The starting design is a 120-residue nanobody that sits against a largely helical surface of a helix-turn-helix protein from Eubacteriales, mainly through CDR2 and CDR3. Every structure and binding outcome here is computed rather than measured.

Target: MENKFASRLKILRMSHRMTQDQVANYLGASRQAIANYEHGKRECGIDSLIMLSDLFGVTVDYLVGHSDEKN

Starting design: QVQLVESGGGMVQPGGSLRLSCAASGFAVGSNSMSWVRRAPGKGPEWVSTIFGRGGYIDYADSVKGRFTISRDNAKNTLYLQMNSLKPEDTALYYCAKLGYYPNPPFEYWGQGTQVTVSS

Co-folded model of the target and the binder:
């Protein structure tokens, strides 16, 4: 099963005009971690997923691709 | 059903202040990322500021940082832009916008704008 986290994270970040560094600072992570998430090389933890949901105003279901509805 | 109505523009002298309002309907301002964008005469749109989703993260364009403050009142479903230390180069039509995501355009919904004119 292929989830949509990598592509949705990138689209949300770019739609909000954020650099990878800005997302990293928000999560308390490195820029390389964000790059790895967006390239599908690694997945974030649950705490980061919740923080991204709050940051972008979307559901966790949307972020991971369980739903196509953002709210 | 989504509507955004900007207000609060006007003419001010350099160094003056204005507060713009954006009344929203059809969605909750407090749960969505909201932006201010401006269009100066003869120029394309310039992003000014965004207040993010539910988390309260805020970002500003370098040209307005320290002078402008974005905020929202969720009870009134209204977005604000407090503009201080205004300069002639801030003269523009100011729009508030609800961010759109794929497959929708980046600024899916916006209002008709409110004019800000800064001149001596």
């Amino acid at each position: 099963m292929e989830n949509k986290f990598a592509s949705r994270l990138k689209i949300l970040r770019m739609s909000h005009r954020m650099t990878q560094d800005q997302v990293a600072n928000y999560l308390g992570a490195s820029r390389q971690a964000i790059a790895n998430y967006e390239h599908g090389k690694r997945e974030c933890g649950i705490d980061s997923l919740i923080m991204l949901s709050d940051l972008f105003g979307v559901t966790v279901d949307y972020l991971v691709g369980h739903s196509d509805e953002k709210n | 059903q989504v509507q955004l109505v900007e207000s609060g523009g006007g003419m001010v002298q350099p160094g003056g202040s204005l507060r713009l309002s954006c009344a929203a309907s059809g969605f909750a301002v407090g749960s969505n990322s909201m932006s201010w964008v401006r269009r100066a005469p003869g120029k394309g749109p310039e992003w000014v500021s965004t207040i993010f989703g539910r988390g309260g993260y805020i970002d500003y364009a370098d040209s307005v940082k320290g002078r402008f403050t974005i905020s929202r009142d969720n009870a009134k479903n209204t977005l604000y832009l407090q503009m201080n230390s205004l300069k002639p180069e801030d003269t523009a039509l100011y729009y508030c916008a609800k961010l759109g995501y794929y497959p929708n355009p980046p600024f899916e919904y916006w209002g008709q704008g409110t004019q800000v004119t800064v001149s001596s």

Numbering is sequential along each chain. In CDR2, binder G53, R54 and G55 make backbone hydrogen bonds to target D54 and L55, flanked by the rings of binder F52 and Y57. Binder S33, F52, L99 and Y101 surround target H16.

Round 1 changes G to S at position 55, where the backbone bonds to target D54. In the presence of serine, predicted binding appears sharply diminished. No reliable pose emerges, perhaps because this sequence depends on glycine's flexibility.

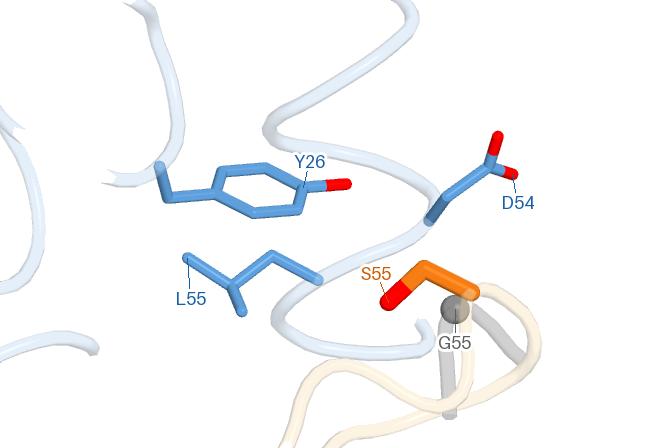
G to S at position 55 beside target Y26, D54 and L55, with the old residue gray, the new orange and the target blue. Dashes in these pictures mark polar contacts in a single prediction; the discussion ignores those that don't recur across predictions.

Round 2 changes Y to S at position 57, whose ring rests on target M18 and L55. The computed effect on binding is strongly unfavorable. The complex is uncertain, and serine is probably too small and polar to cover this hydrophobic patch.

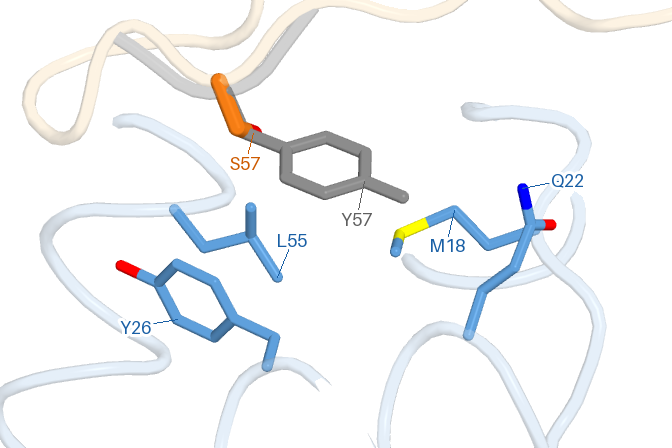
Y to S at position 57, overlaid on the parent pose near target M18 and L55.

Round 3 pairs G to S at position 55, beside target D54, with L to M at position 99, against target H16. This variant may well bind far less tightly than the parent sequence, by prediction. It has no dependable pose, so methionine does not appear to rescue the serine.

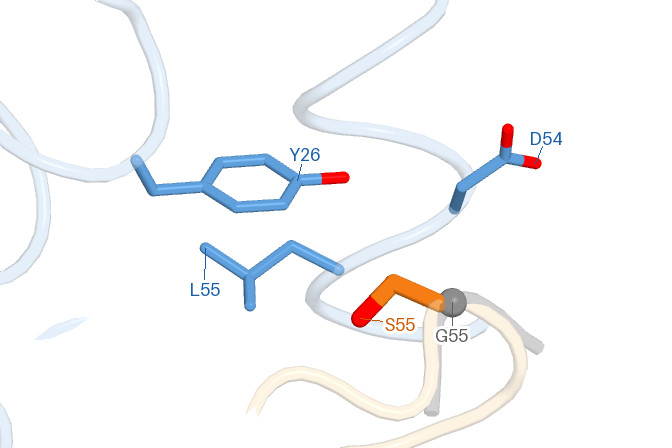
G to S at position 55 near target Y26, D54 and L55.

Round 4 changes G to F at position 53, backbone-bonded to target L55, and Y to L at position 102, which grazes target I11, Y62 and K70. Due to this pair, the modelled interaction is badly undermined. The binder's placement is unresolved; a ring at 53 could crowd the paired backbones.

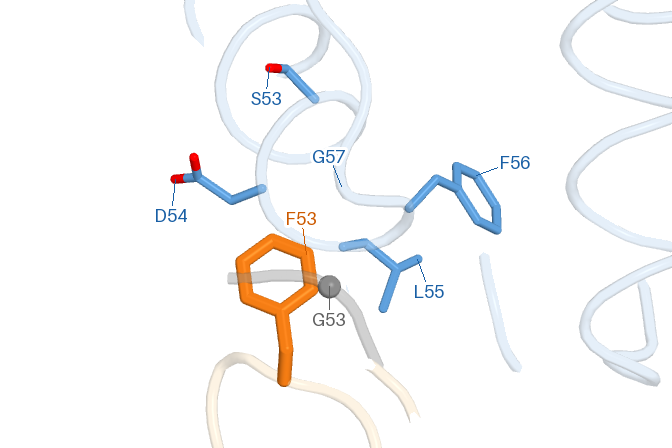
G to F at position 53 near target D54, L55 and F56.

Round 5 changes F to K at position 52, which covers target H16, M18 and L55, and G to D at position 53, bonded to target L55. The variant seems, in prediction, to bind much less strongly. No convincing complex forms, possibly because either charge is costly to bury.

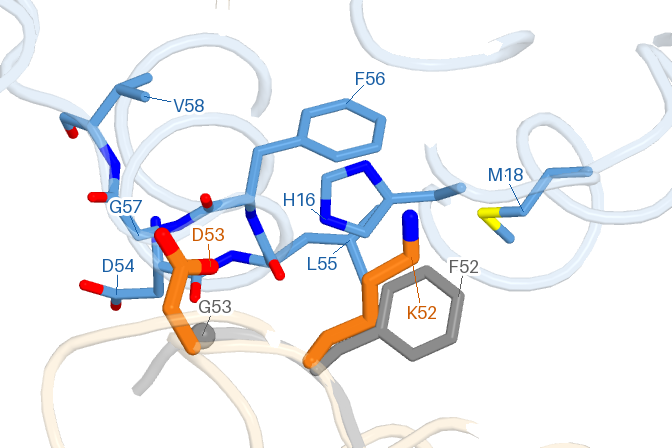
F to K at position 52 and G to D at position 53, overlaid on the parent pose near target H16, M18 and L55.

Round 6 combines G to N at position 53, beside target L55, with R to L at position 54, where arginine salt-bridges target D54 and hydrogen-bonds target S53 and V58. With both present, predicted binding appears greatly diminished. There is no trustworthy pose, though leucine cannot supply arginine's polar side-chain bonds.

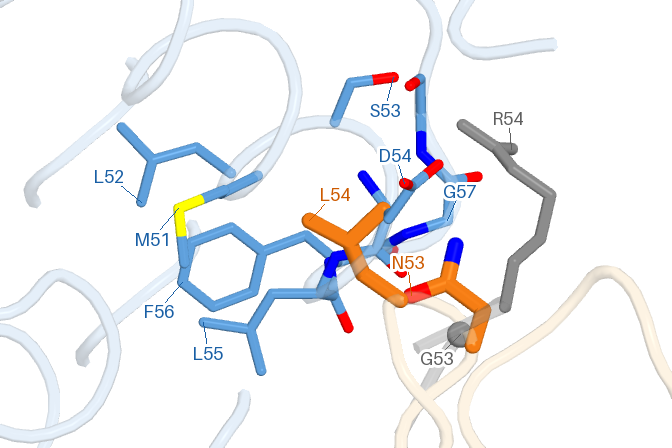
G to N at position 53 and R to L at position 54, overlaid on the parent pose near target S53, D54 and L55.

Round 7 joins G to S at position 55, bonded to target D54, with P to N at position 105, which has no stable target contact. The computed effect is favorable, and this becomes the parent sequence. Binder S55 keeps the backbone bond and leans on target Y26 and D54. Binder P103 gains target I11, M14 and S15, while binder W47 and R54 leave target R17 and G57, respectively. Since serine alone fares badly, replacing the proline evidently matters, perhaps by letting CDR3 settle differently.

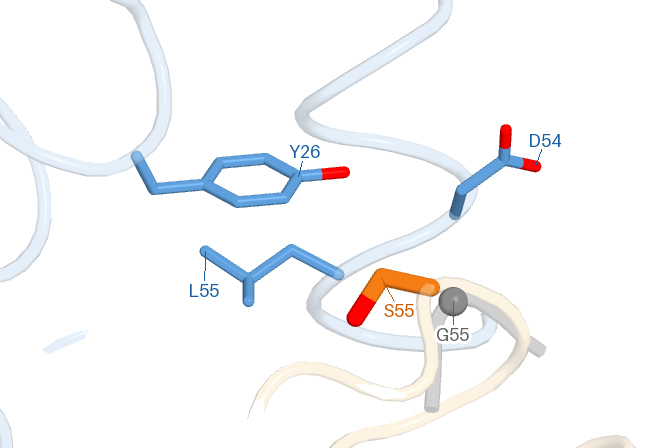
G to S at position 55 alongside target Y26, D54 and L55.

Round 8 changes Y to W at position 101, which lies against target L12, V58 and K70. Taken alone, this mutation is predicted to leave binding far weaker. Tryptophan touches the same residues, so the contacts do not explain the drop.

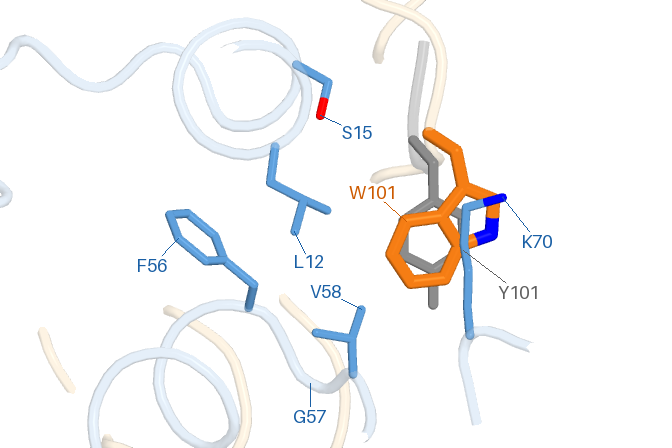
Y to W at position 101 near target L12, V58 and K70.

Round 9 changes Y to R at position 57, now on target M18, Y26 and L55, and L to F at position 99, on target H16. Due to these mutations, the modelled interaction is severely undermined. No clear pose results; charge on a hydrophobic patch or bulk beside the histidine could be responsible.

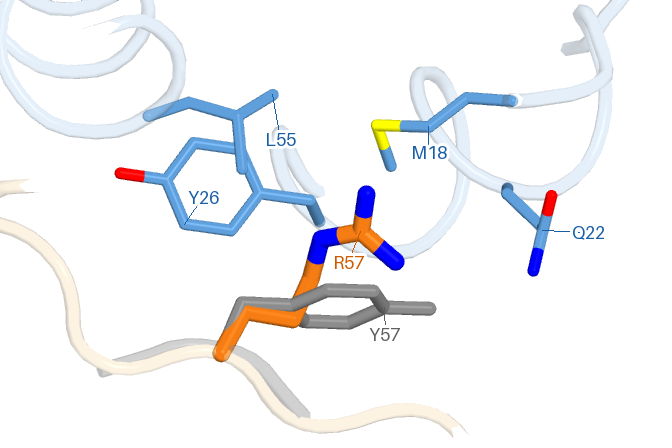
Y to R at position 57, overlaid on the parent pose near target M18, Y26 and L55.

Round 10 changes L to V at position 99, against target H16. The variant seems to bind much more strongly in the model and becomes the parent sequence. Valine keeps that contact, the binder's G100 backbone bonds to target S15, binder Y102 bonds to target K70, and binder W47 regains target R17. Binder P103 and P106 release target S15 and R17, respectively. The shorter side chain may let the loop seat more closely.

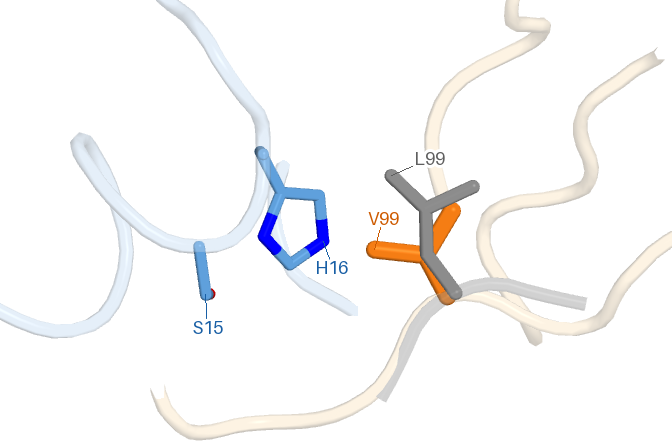
L to V at position 99 near target S15 and H16.

Round 11 changes Y to E at position 101, which touches target L12, V58 and K70 and now hydrogen-bonds target N71. In the presence of glutamate, predicted binding appears much diminished. It salt-bridges target K70 but loses its other partners, and binder Y102 loses that lysine. An ion pair probably cannot replace the ring's packing.

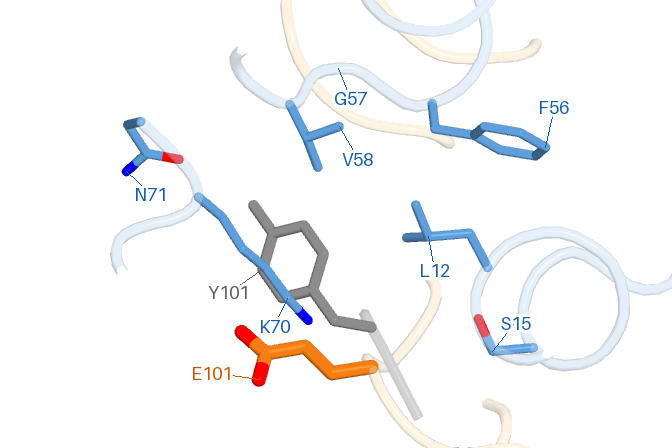
Y to E at position 101 near target L12, V58, K70 and N71.

Round 12 changes Y to W at position 101, starting from those same tyrosine contacts, and N to E at position 104, which has no lasting partner. The computed effect is favorable, and both mutations enter the parent sequence. Tryptophan meets target V58, K70 and N71, binder N32 bonds to target N71, and binder P103 trades target I11 for S15. Binder E104 makes no steady contact. The difference from round 8 could reflect an indirect effect of binder E104, V99 or both.

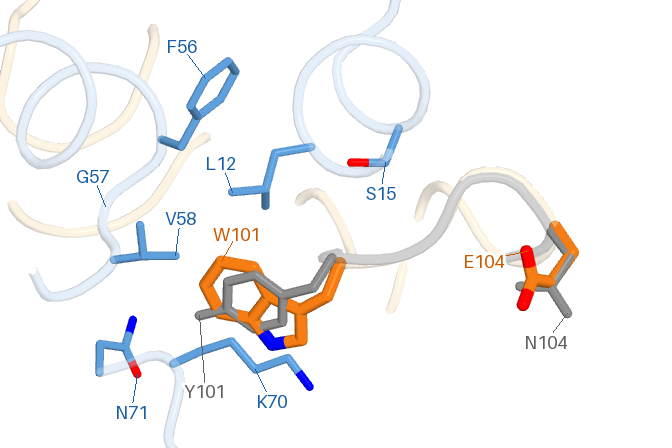
Y to W at position 101 and N to E at position 104, with target V58, K70 and N71.

Round 13 changes G to V at position 53, backbone-bonded to target L55. Taken alone, the valine variant is expected to bind far less tightly. Like every variant that replaces this glycine, it lacks a credible pose, suggesting there is little room for a side chain.

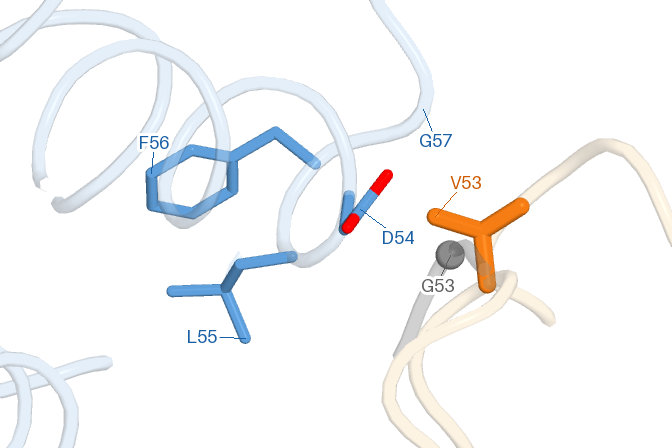
G to V at position 53 near target D54, L55 and F56.

Round 14 changes Y to L at position 57, on target M18, Y26 and L55, and P to L at position 103, on target M14 and S15. Due to the pair, the predicted interaction is heavily undermined. The leucines keep only target L55 and M14, respectively, and binder R54 and Y102 also shed contacts, although binder P106 reaches target S15. Lost aromatic breadth or loop stiffness may be the cause.

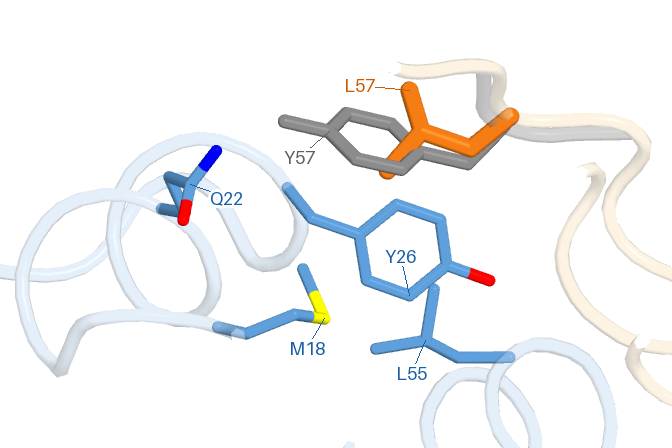
Y to L at position 57 near target M18, Y26 and L55.

Round 15 changes Y to V at position 102, which presses on target I11 and K70 and hydrogen-bonds the latter. The variant seems, in the model, to bind less strongly than the parent sequence. Valine only brushes target S15, probably lacking tyrosine's reach. Binder W101 loses target N71, while binder P103 regains target I11.

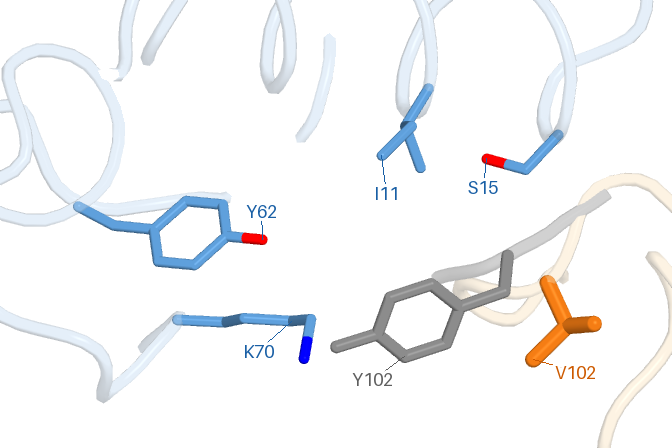
Y to V at position 102 near target I11, S15, Y62 and K70.

Round 16 changes S to A at position 55, against target Y26 and D54, and V to M at position 99, against target H16. With both present, predicted binding appears diminished. Alanine preserves serine's contacts, and methionine adds target R17. Binder P106 and F107 also meet that arginine as binder W47 leaves it, and binder N32 and W101 lose target N71. The longer side chain may shift CDR3, though neither mutation is isolated.

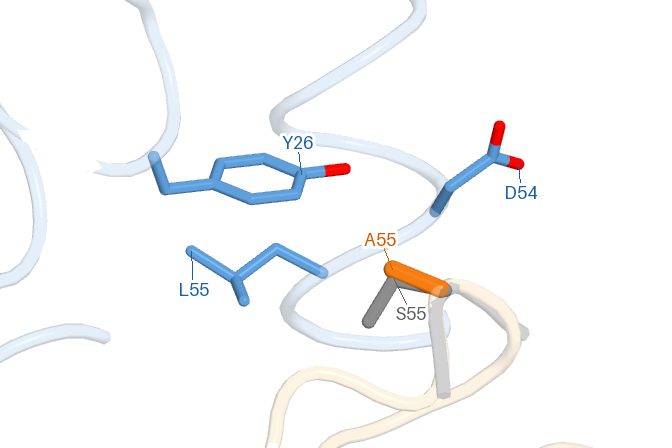
S to A at position 55 near target Y26, D54 and L55.

Round 17 changes F to Y at position 52, on target H16, M18 and L55, and W to F at position 101, on target V58, K70 and N71. The computed effect is unfavorable. Tyrosine adds a bond to the target H16 backbone, but phenylalanine swaps target N71 for L12, and binder N32 also loses target N71. Those losses may outweigh the new bond.

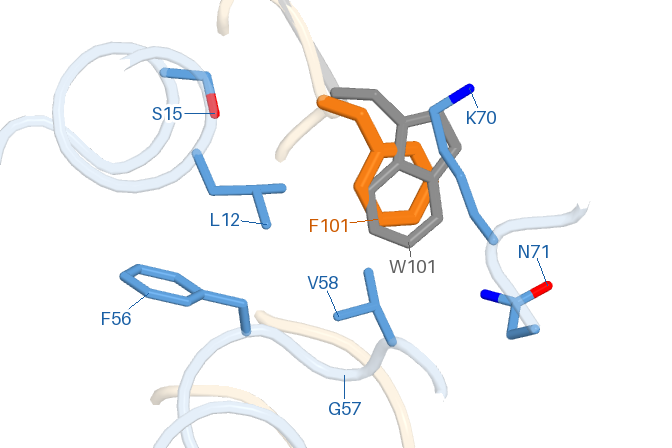
W to F at position 101 near target L12, V58, K70 and N71.

The round 12 variant ranks highest, with predicted binding far better than the start. It carries S55, V99, W101, E104 and N105.

Final design: QVQLVESGGGMVQPGGSLRLSCAASGFAVGSNSMSWVRRAPGKGPEWVSTIFGRSGYIDYADSVKGRFTISRDNAKNTLYLQMNSLKPEDTALYYCAKVGWYPENPFEYWGQGTQVTVSS

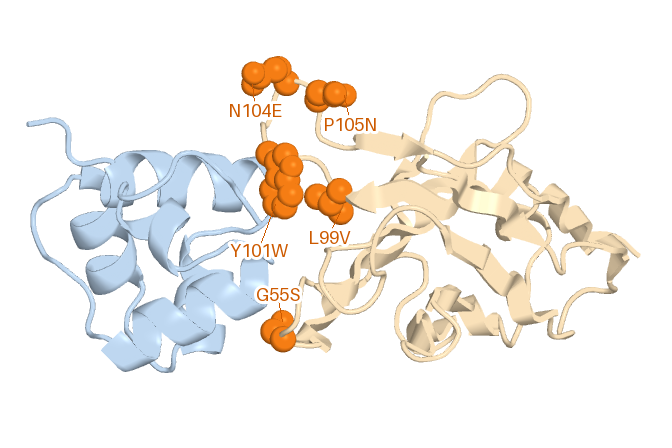
The whole final complex, target pale blue and binder pale orange, with side chains that differ from the start as orange spheres.

The predictions favor a CDR2 that pairs its backbone with target D54 and L55, with glycine at binder position 53 and arginine at 54 for the salt bridge. They favor aromatic rings at binder 52 and 57 over target M18 and L55, and a compact valine at 99 against target H16. Large aromatics at binder 101 and 102 reach target K70 and its surroundings, while binder P103 covers target M14 and S15. Binder S55 and W101 are favored only in combination, so they are best kept with binder V99, E104 and N105. The predictions argue against bulk at binder 53, removing the rings at 57 or 102, longer side chains at 99, and exchanging aromatic packing at 101 for a salt bridge.